A leucine on one of the target's helices stood out in the binding site, where it lay against a cluster of hydrophobic side chains from the starting binder. The target was a DUF86 domain-containing protein from Nitrospirillum, and the binder was a 94-residue minibinder. All structures and binding changes were computed predictions, not measurements.

Target sequence: MMRRSVILRLGDLREILDGISGITAGTAYPEFAESWGLQRAVERSLEMVSAAVRQLPPDVKAAEPDIPWRQIAAMGQLLHPPDRRVATRVLWNSVLEHLPPLSDAIDRLIVREESR

Starting binder sequence: PNEGDRRGYRRILGLLEEARRLHAQGDPGNIPTKVALMEEAMATVRTMTDTREDRQLMEKLDDLVELLQDPNANADFIMALIEVSIEFVEHELS

Computed backbone of the complex, before any changes:
């Protein structure tokens, strides 16, 4: 993957992550668990994150070794038909536990790729 | 699926169910056994007809092998992926 293409993909990923942060801001788990629409929006956004992460070059991801890249790339597997019964707690934990550190890592990676 | 592929799915289902049982125990000492179960499931898929469904199953199994060996992976996430894989196979057998 060319460096310019990597920078564009990182930018797209950051926009998706900012979107998830915005739609979940101020939401507690009970509200998320009762909201059909919010669950669908988070599911779709996680599919996009998962796909984008799977396409990032291994050397780019290696610069941020504490990010669970493999788990993030696998999130889409939980959302793939025919099984749409997604464990709501697993979706929510992905938002709380992994996406904020991922967002920070993406910002660092963008700076790194732009400085090369 | 043909009868050979149905036998393959039944074998894979048993391997996944054992992996789920071991994973629920929460013992890191079981990681090599769970990996071996998933690798045997992958080997079984390779003997089956090459279909879109089998490629999707292979991707799930491959992710499980990697996640089981990843110290950053969450145990509840791994359980969810095992359960989705079981449901996928059950659907193909239905």
């Amino acid at each position: 993957m060319m460096r310019r293409s990597v920078i564009l993909r990182l930018g797209d990923l950051r926009e998706i992550l900012d979107g998830i942060s915005g739609i979940t801001a101020g939401t507690a788990y009970p509200e998320f668990a009762e909201s059909w629409g919010l669950q669908r929006a988070v599911e779709r956004s996680l599919e996009m994150v998962s796909a984008a992460v799977r396409q990032l070059p291994p050397d780019v991801k290696a610069a941020e070794p504490d990010i669970p890249w493999r788990q993030i790339a696998a999130m889409g597997q939980l959302l793939h038909p025919p099984d749409r019964r997604v464990a709501t707690r697993v979706l929510w934990n992905s938002v709380l536990e992994h996406l904020p550190p991922l967002s920070d890592a993406i910002d660092r990676l963008i700076v790194r790729e732009e400085s090369r | 699926p043909n009868e050979g592929d149905r036998r393959g799915y039944r074998r894979i289902l048993g391997l996944l169910e054992e992996a789920r049982r071991l994973h629920a125990q929460g013992d890191p000492g079981n990681i090599p056994t769970k990996v071996a179960l998933m690798e045997e499931a992958m080997a079984t898929v390779r003997t089956m007809t090459d279909t879109r469904e089998d490629r999707q199953l292979m991707e799930k199994l491959d992710d499980l092998v990697e996640l089981l060996q990843d110290p950053n992976a969450n145990a509840d996430f791994i359980m969810a992926l095992i359960e989705v894989s079981i449901e996928f196979v059950e659907h193909e057998l239905s």

That leucine, target L78, met F77, A80, L81 and V84 on binder helix 4. Binder helix 3 presented acidic side chains to target R54 and R70, and the loop between these two helices lay against target P68 and Q71. This design was the initial running best.

The first mutant, E to I at position 59, tied with the running best on predicted affinity and was not kept. On helix 3, binder E59 had formed a salt bridge with target R54 and a hydrogen bond to target Q77, whereas isoleucine only rested against Q77. Target R70 also switched partners, from binder E66 to D62 and D63, which may have offset the loss.

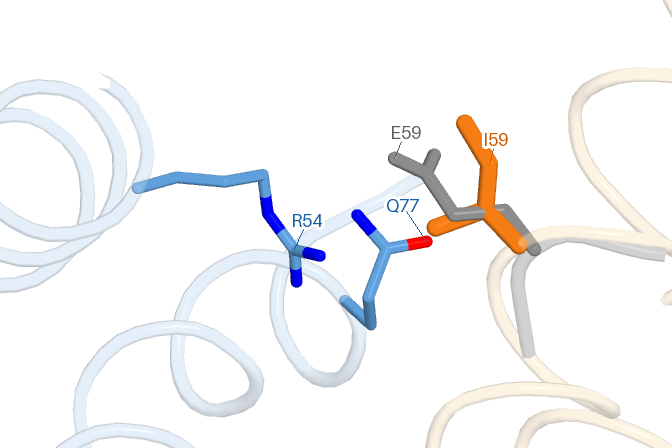
E to I at position 59 beside target R54 and Q77, with the old side chain gray, the new one orange and target residues blue. In every panel, a dashed line is a polar contact in that particular model; the text follows the consensus of the predictions, so the two can differ.

The mutant with E to G at position 66 showed better predicted binding and became the running best. Glycine gave up a salt bridge from helix 3 to target R70 and hardly reached that residue. The contacts did not explain the gain, but the bridge appeared dispensable.

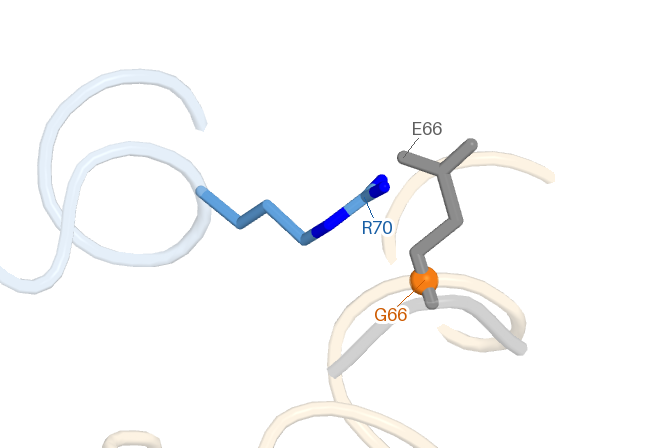
E to G at position 66, with target R70.

With F to L at position 77, the binder was predicted to bind less strongly than the running best. On helix 4, the phenylalanine ring had spanned target Q71, A74, M75 and L78. Leucine reached only Q71 and L78, probably leaving this patch underfilled. The binder loop also moved its contacts from target P65, P68 and R70 toward Q71.

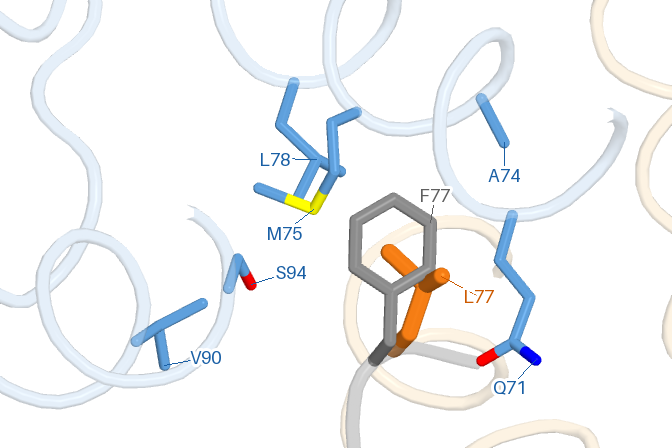
F to L at position 77, with target Q71, A74, M75 and L78.

For N to D at position 74, affinity was estimated to be higher than that of the running best, and the edit was carried forward. This loop residue kept its backbone hydrogen bond to target Q71, settled against that residue and added hydrogen bonds to target Q71 and H98. A carboxylate is a good acceptor, and the new bonds apparently outweighed any repulsion from nearby target E97.

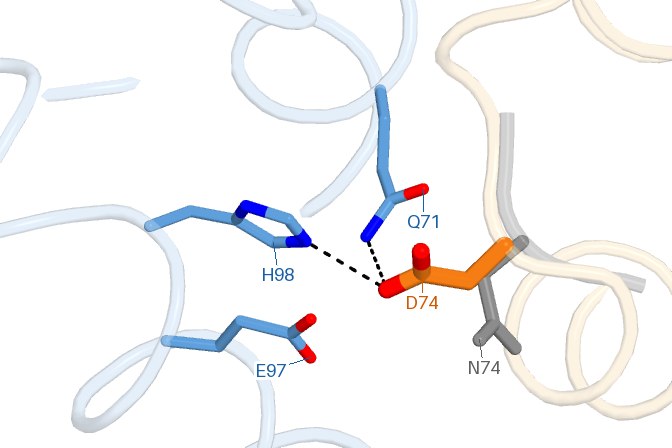
N to D at position 74, with target Q71, E97 and H98.

Together, Q to W at position 56, F to Q at position 77 and A to L at position 80 were a large loss for predicted binding. In the running best, binder Q56 on helix 3 had no lasting contact, while F77 and A80 both lay against target L78 and V90. The mutant could not be placed reliably, so its contacts were unknown. Losing the ring or crowding position 80 could have disrupted the hydrophobic patch, but neither edit was isolated.

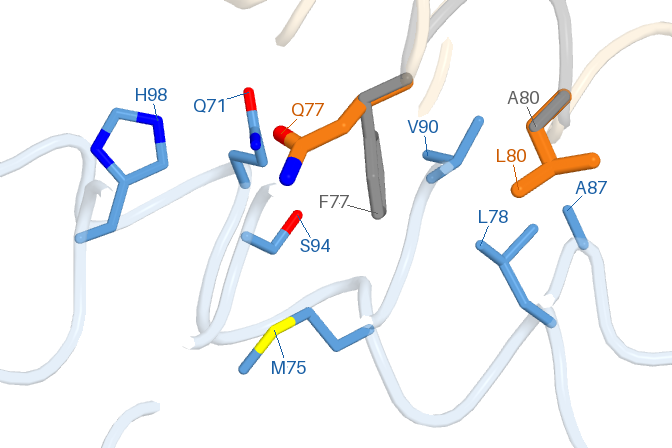
F to Q at position 77 and A to L at position 80, overlaid on the earlier design's pose, with target M75, L78 and V90.

When D to Y at position 70 was put into the binder, predicted affinity fell. The loop aspartate had rested against target R70, but tyrosine lay against target P68 instead. Binder N72 lost its own contact with P68 and its hydrogen bond to the target P65 backbone, suggesting that the ring had displaced it.

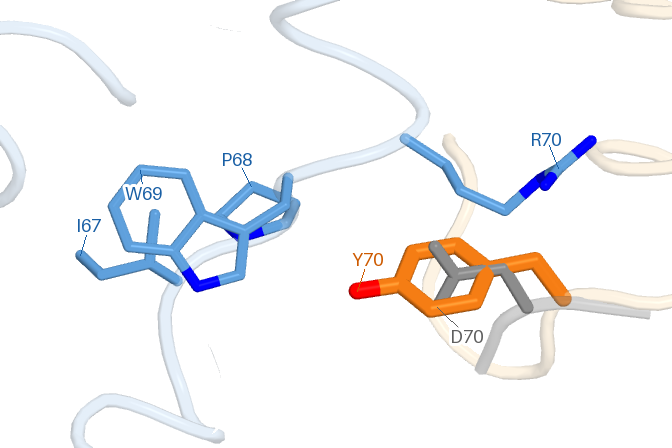
D to Y at position 70, with target I67, P68, W69 and R70.

Against the running best, the mutant with G to N at position 66 tied on predicted affinity, and glycine stayed. Asparagine lay against target R70, which glycine had only grazed, but the closer contact brought no evident benefit.

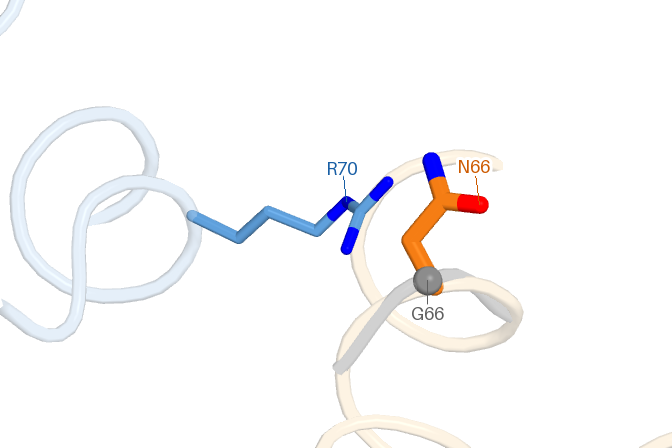
G to N at position 66, with target R70.

The mutant with F to Y at position 77 showed far poorer predicted binding. The ring still met target Q71, A74, M75, L78 and V90, and tyrosine added hydrogen bonds to the target backbone at Q71, A74 and M75. These contacts alone did not account for the drop. One possibility was that burying a hydroxyl in a snug, largely nonpolar site cost more than the bonds returned.

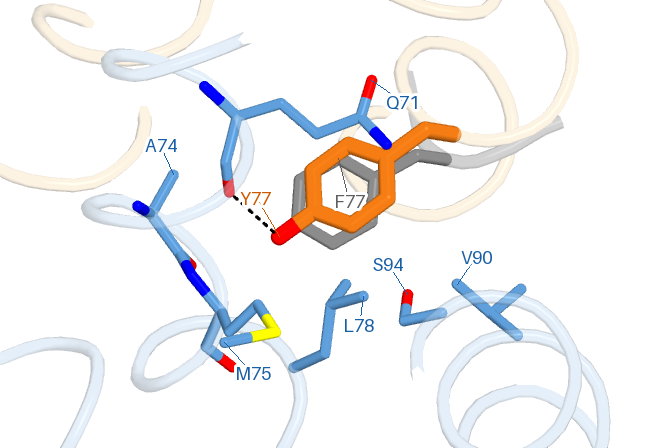
F to Y at position 77, with target Q71, A74, M75, L78 and V90.

A mutant combining N to D at position 72, D to M at position 76 and H to F at position 91 was predicted to bind less strongly than the running best. In the binder loop, D72 let go of target P65 and P68, and D74 lost its hydrogen bond to target H98. On helix 4, position 76 still only skimmed target V90, and position 91 no longer met target P82. Any of these lost contacts could have contributed.

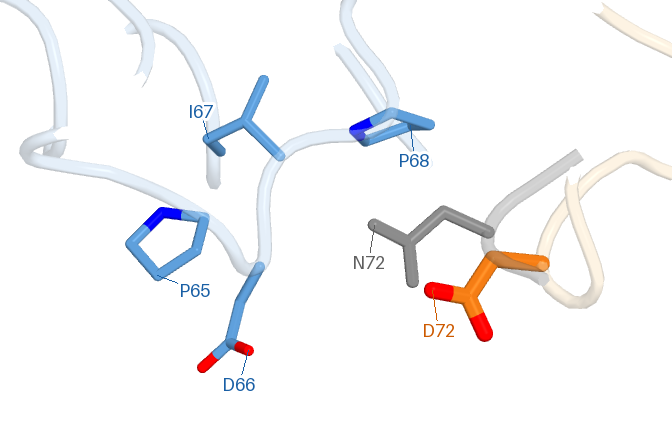
N to D at position 72, with target P65, D66, I67 and P68.

For N to S at position 2, Q to E at position 56 and N to K at position 72 together, affinity was estimated to be close to that of the running best, and none was kept. Binder position 2 stayed out of the interface, and E56 only brushed target Q77. Binder K72 lost the hydrogen bond to the target P65 backbone but stretched along P65 to P68, so broader packing may have stood in for the bond.

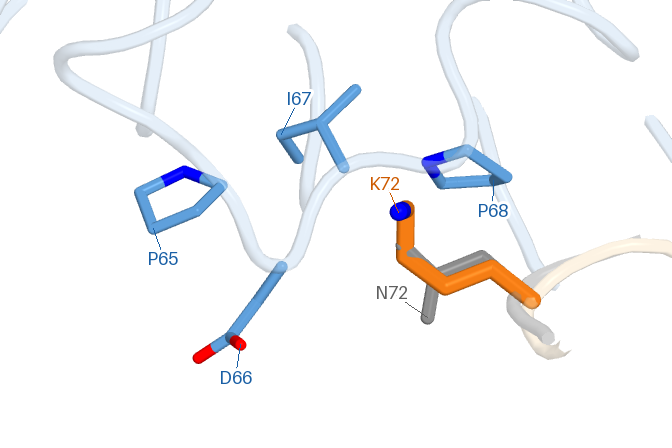
N to K at position 72, with target P65, D66, I67 and P68.

D to S at position 63 was neutral for predicted binding, and aspartate was retained. On helix 3, serine kept the hydrogen bond to target Q77 but gave up the salt bridge to target R54 and the contact with A74. Binder L81 also drew away from target Q77. Again, a salt bridge from this helix seemed to add little, perhaps because water competes well for exposed charges.

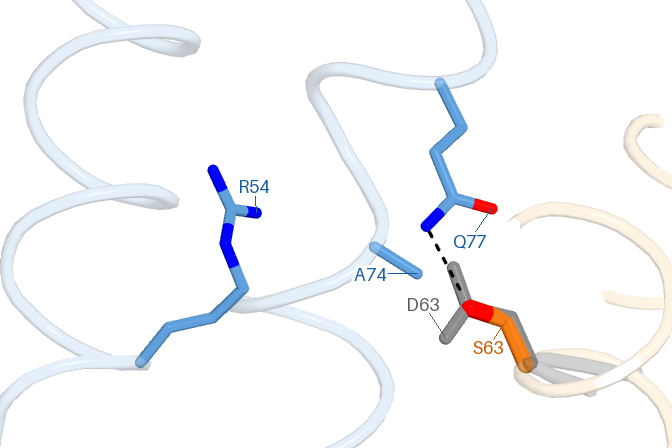
D to S at position 63, with target R54, A74 and Q77.

When D to N at position 70 was introduced, predicted affinity fell. Though similar in size to aspartate, asparagine lost contact with target R70, which paired with binder D62 instead. Binder E59 gained a contact with target R54, but N72 again lost target P65 and P68. Both replacements at position 70 thus suggested that its negative charge helped to seat the loop.

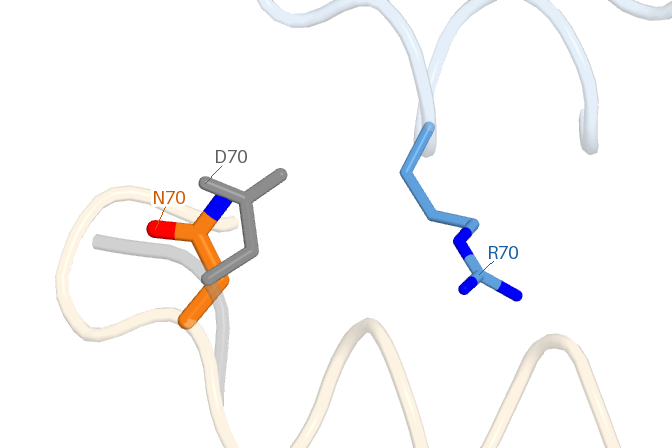
D to N at position 70, with target R70.

Against the running best, D to E at position 74 tied on modelled affinity and was not adopted. Glutamate preserved the hydrogen bonds to target Q71 and H98 and added packing against H98, while binder A80 lost contact with target V90. The carboxylate appeared to matter more than the length of the side chain.

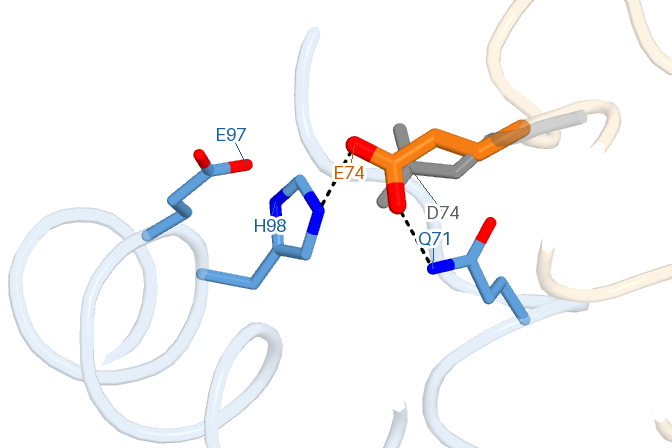
D to E at position 74, with target Q71, E97 and H98.

The mutant with D to E at position 76 showed essentially unchanged predicted binding and was set aside. Aspartate had grazed target V90, and glutamate also grazed target N93, consistent with a position on the rim of the interface.

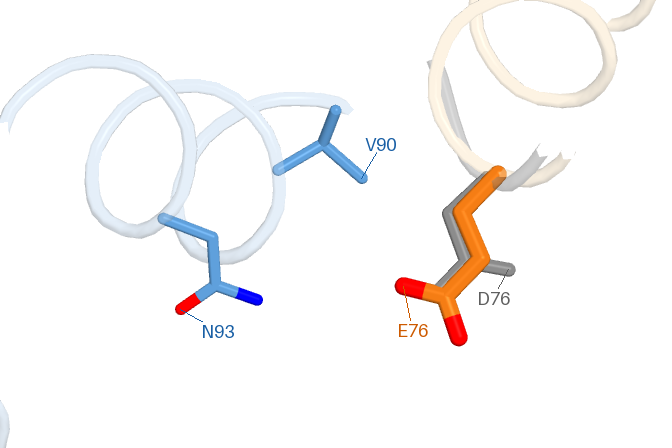
D to E at position 76, with target V90 and N93.

With E to D at position 59, the binder was predicted to bind about as strongly as the running best, which stayed in place. In this background, either acid made only glancing contact with target Q77, so shortening the side chain probably had little to disturb.

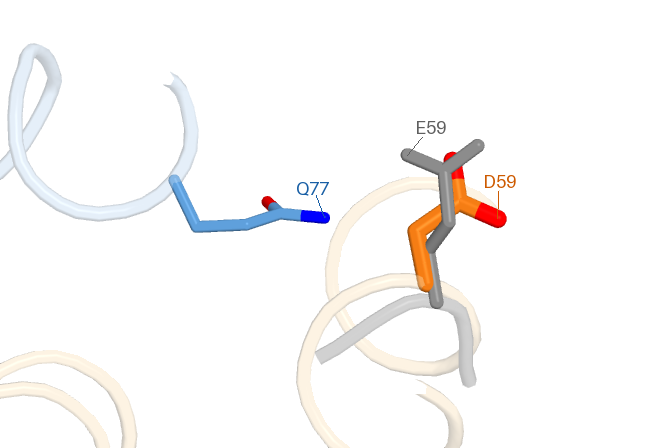
E to D at position 59, with target Q77.

For D to L at position 63, F to W at position 77 and E to Q at position 87 together, affinity was estimated to be far lower than that of the running best. Binder L63 traded polar bonds to target R54 and Q77 for packing against R70, A74 and Q77, while binder Q87 only skimmed the target. Binder W77 met the same residues as phenylalanine had, but the loop loosened: D70 left target R70, and D74 lost its packing and side-chain hydrogen bond with target Q71. The larger ring may have pushed the loop away, although its effect was not isolated.

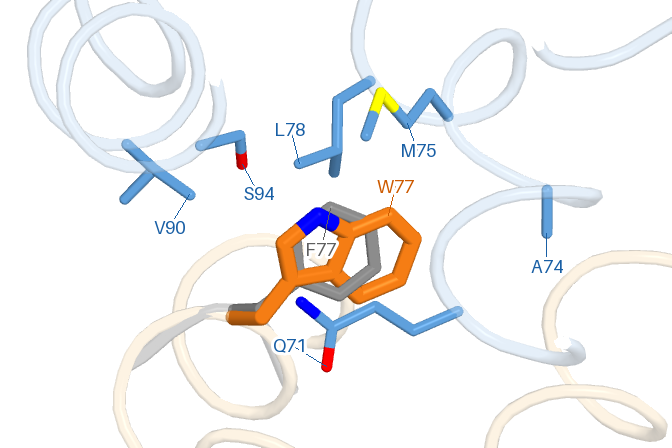
F to W at position 77, with target Q71, A74, M75, L78 and V90.

Together, E to S at position 59, N to L at position 72 and E to A at position 87 were a gain for predicted binding, and all were kept. Binder S59 formed backbone and side-chain hydrogen bonds to target Q77, which glutamate had scarcely reached. Binder L72 gave up the hydrogen bond to target P65 and lay against D66 and P68. On helix 4, A87 met target P82, where glutamate had made no lasting contact. Nonpolar side chains suit proline rings, but no single edit could be credited.

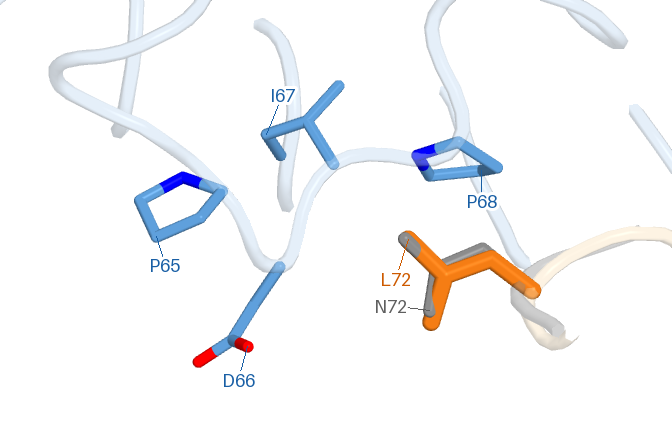
N to L at position 72, with target P65, D66, I67 and P68.

This mutant was the best overall, with far better predicted binding than the starting design. It differed from the start at binder S59, G66, L72, D74 and A87.

Final binder sequence: PNEGDRRGYRRILGLLEEARRLHAQGDPGNIPTKVALMEEAMATVRTMTDTREDRQLMSKLDDLVGLLQDPLADADFIMALIEVSIAFVEHELS

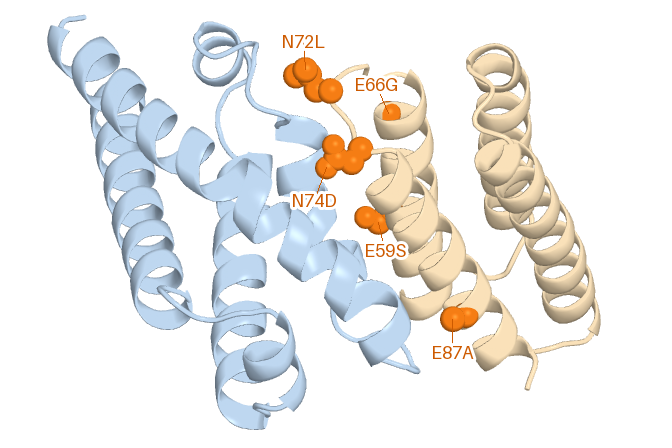
The whole final complex, with the target pale blue, the binder pale orange and the side chains that differ from the start as orange spheres.

Overall, the predictions favored phenylalanine at binder position 77, seated among target Q71, A74, M75, L78 and V90, with binder A80, L81 and V84 gathered around L78. In the binder loop, they favored aspartate at 70 beside target R70, either acid at 74 bonded to target Q71 and H98, and a residue at 72 that stayed against target P68, as asparagine, lysine and leucine did. Small neutral residues suited position 66, while serine at 59 and alanine at 87 were supported only in combination with leucine at 72. Salt bridges from binder positions 59, 63 and 66 could each be given up without predicted cost. The changes to avoid were those that removed the acid at 70, pulled position 72 off the target loop, or replaced the phenylalanine at 77, where leucine and tyrosine fared worse alone and glutamine and tryptophan appeared only in combinations with far poorer predicted binding.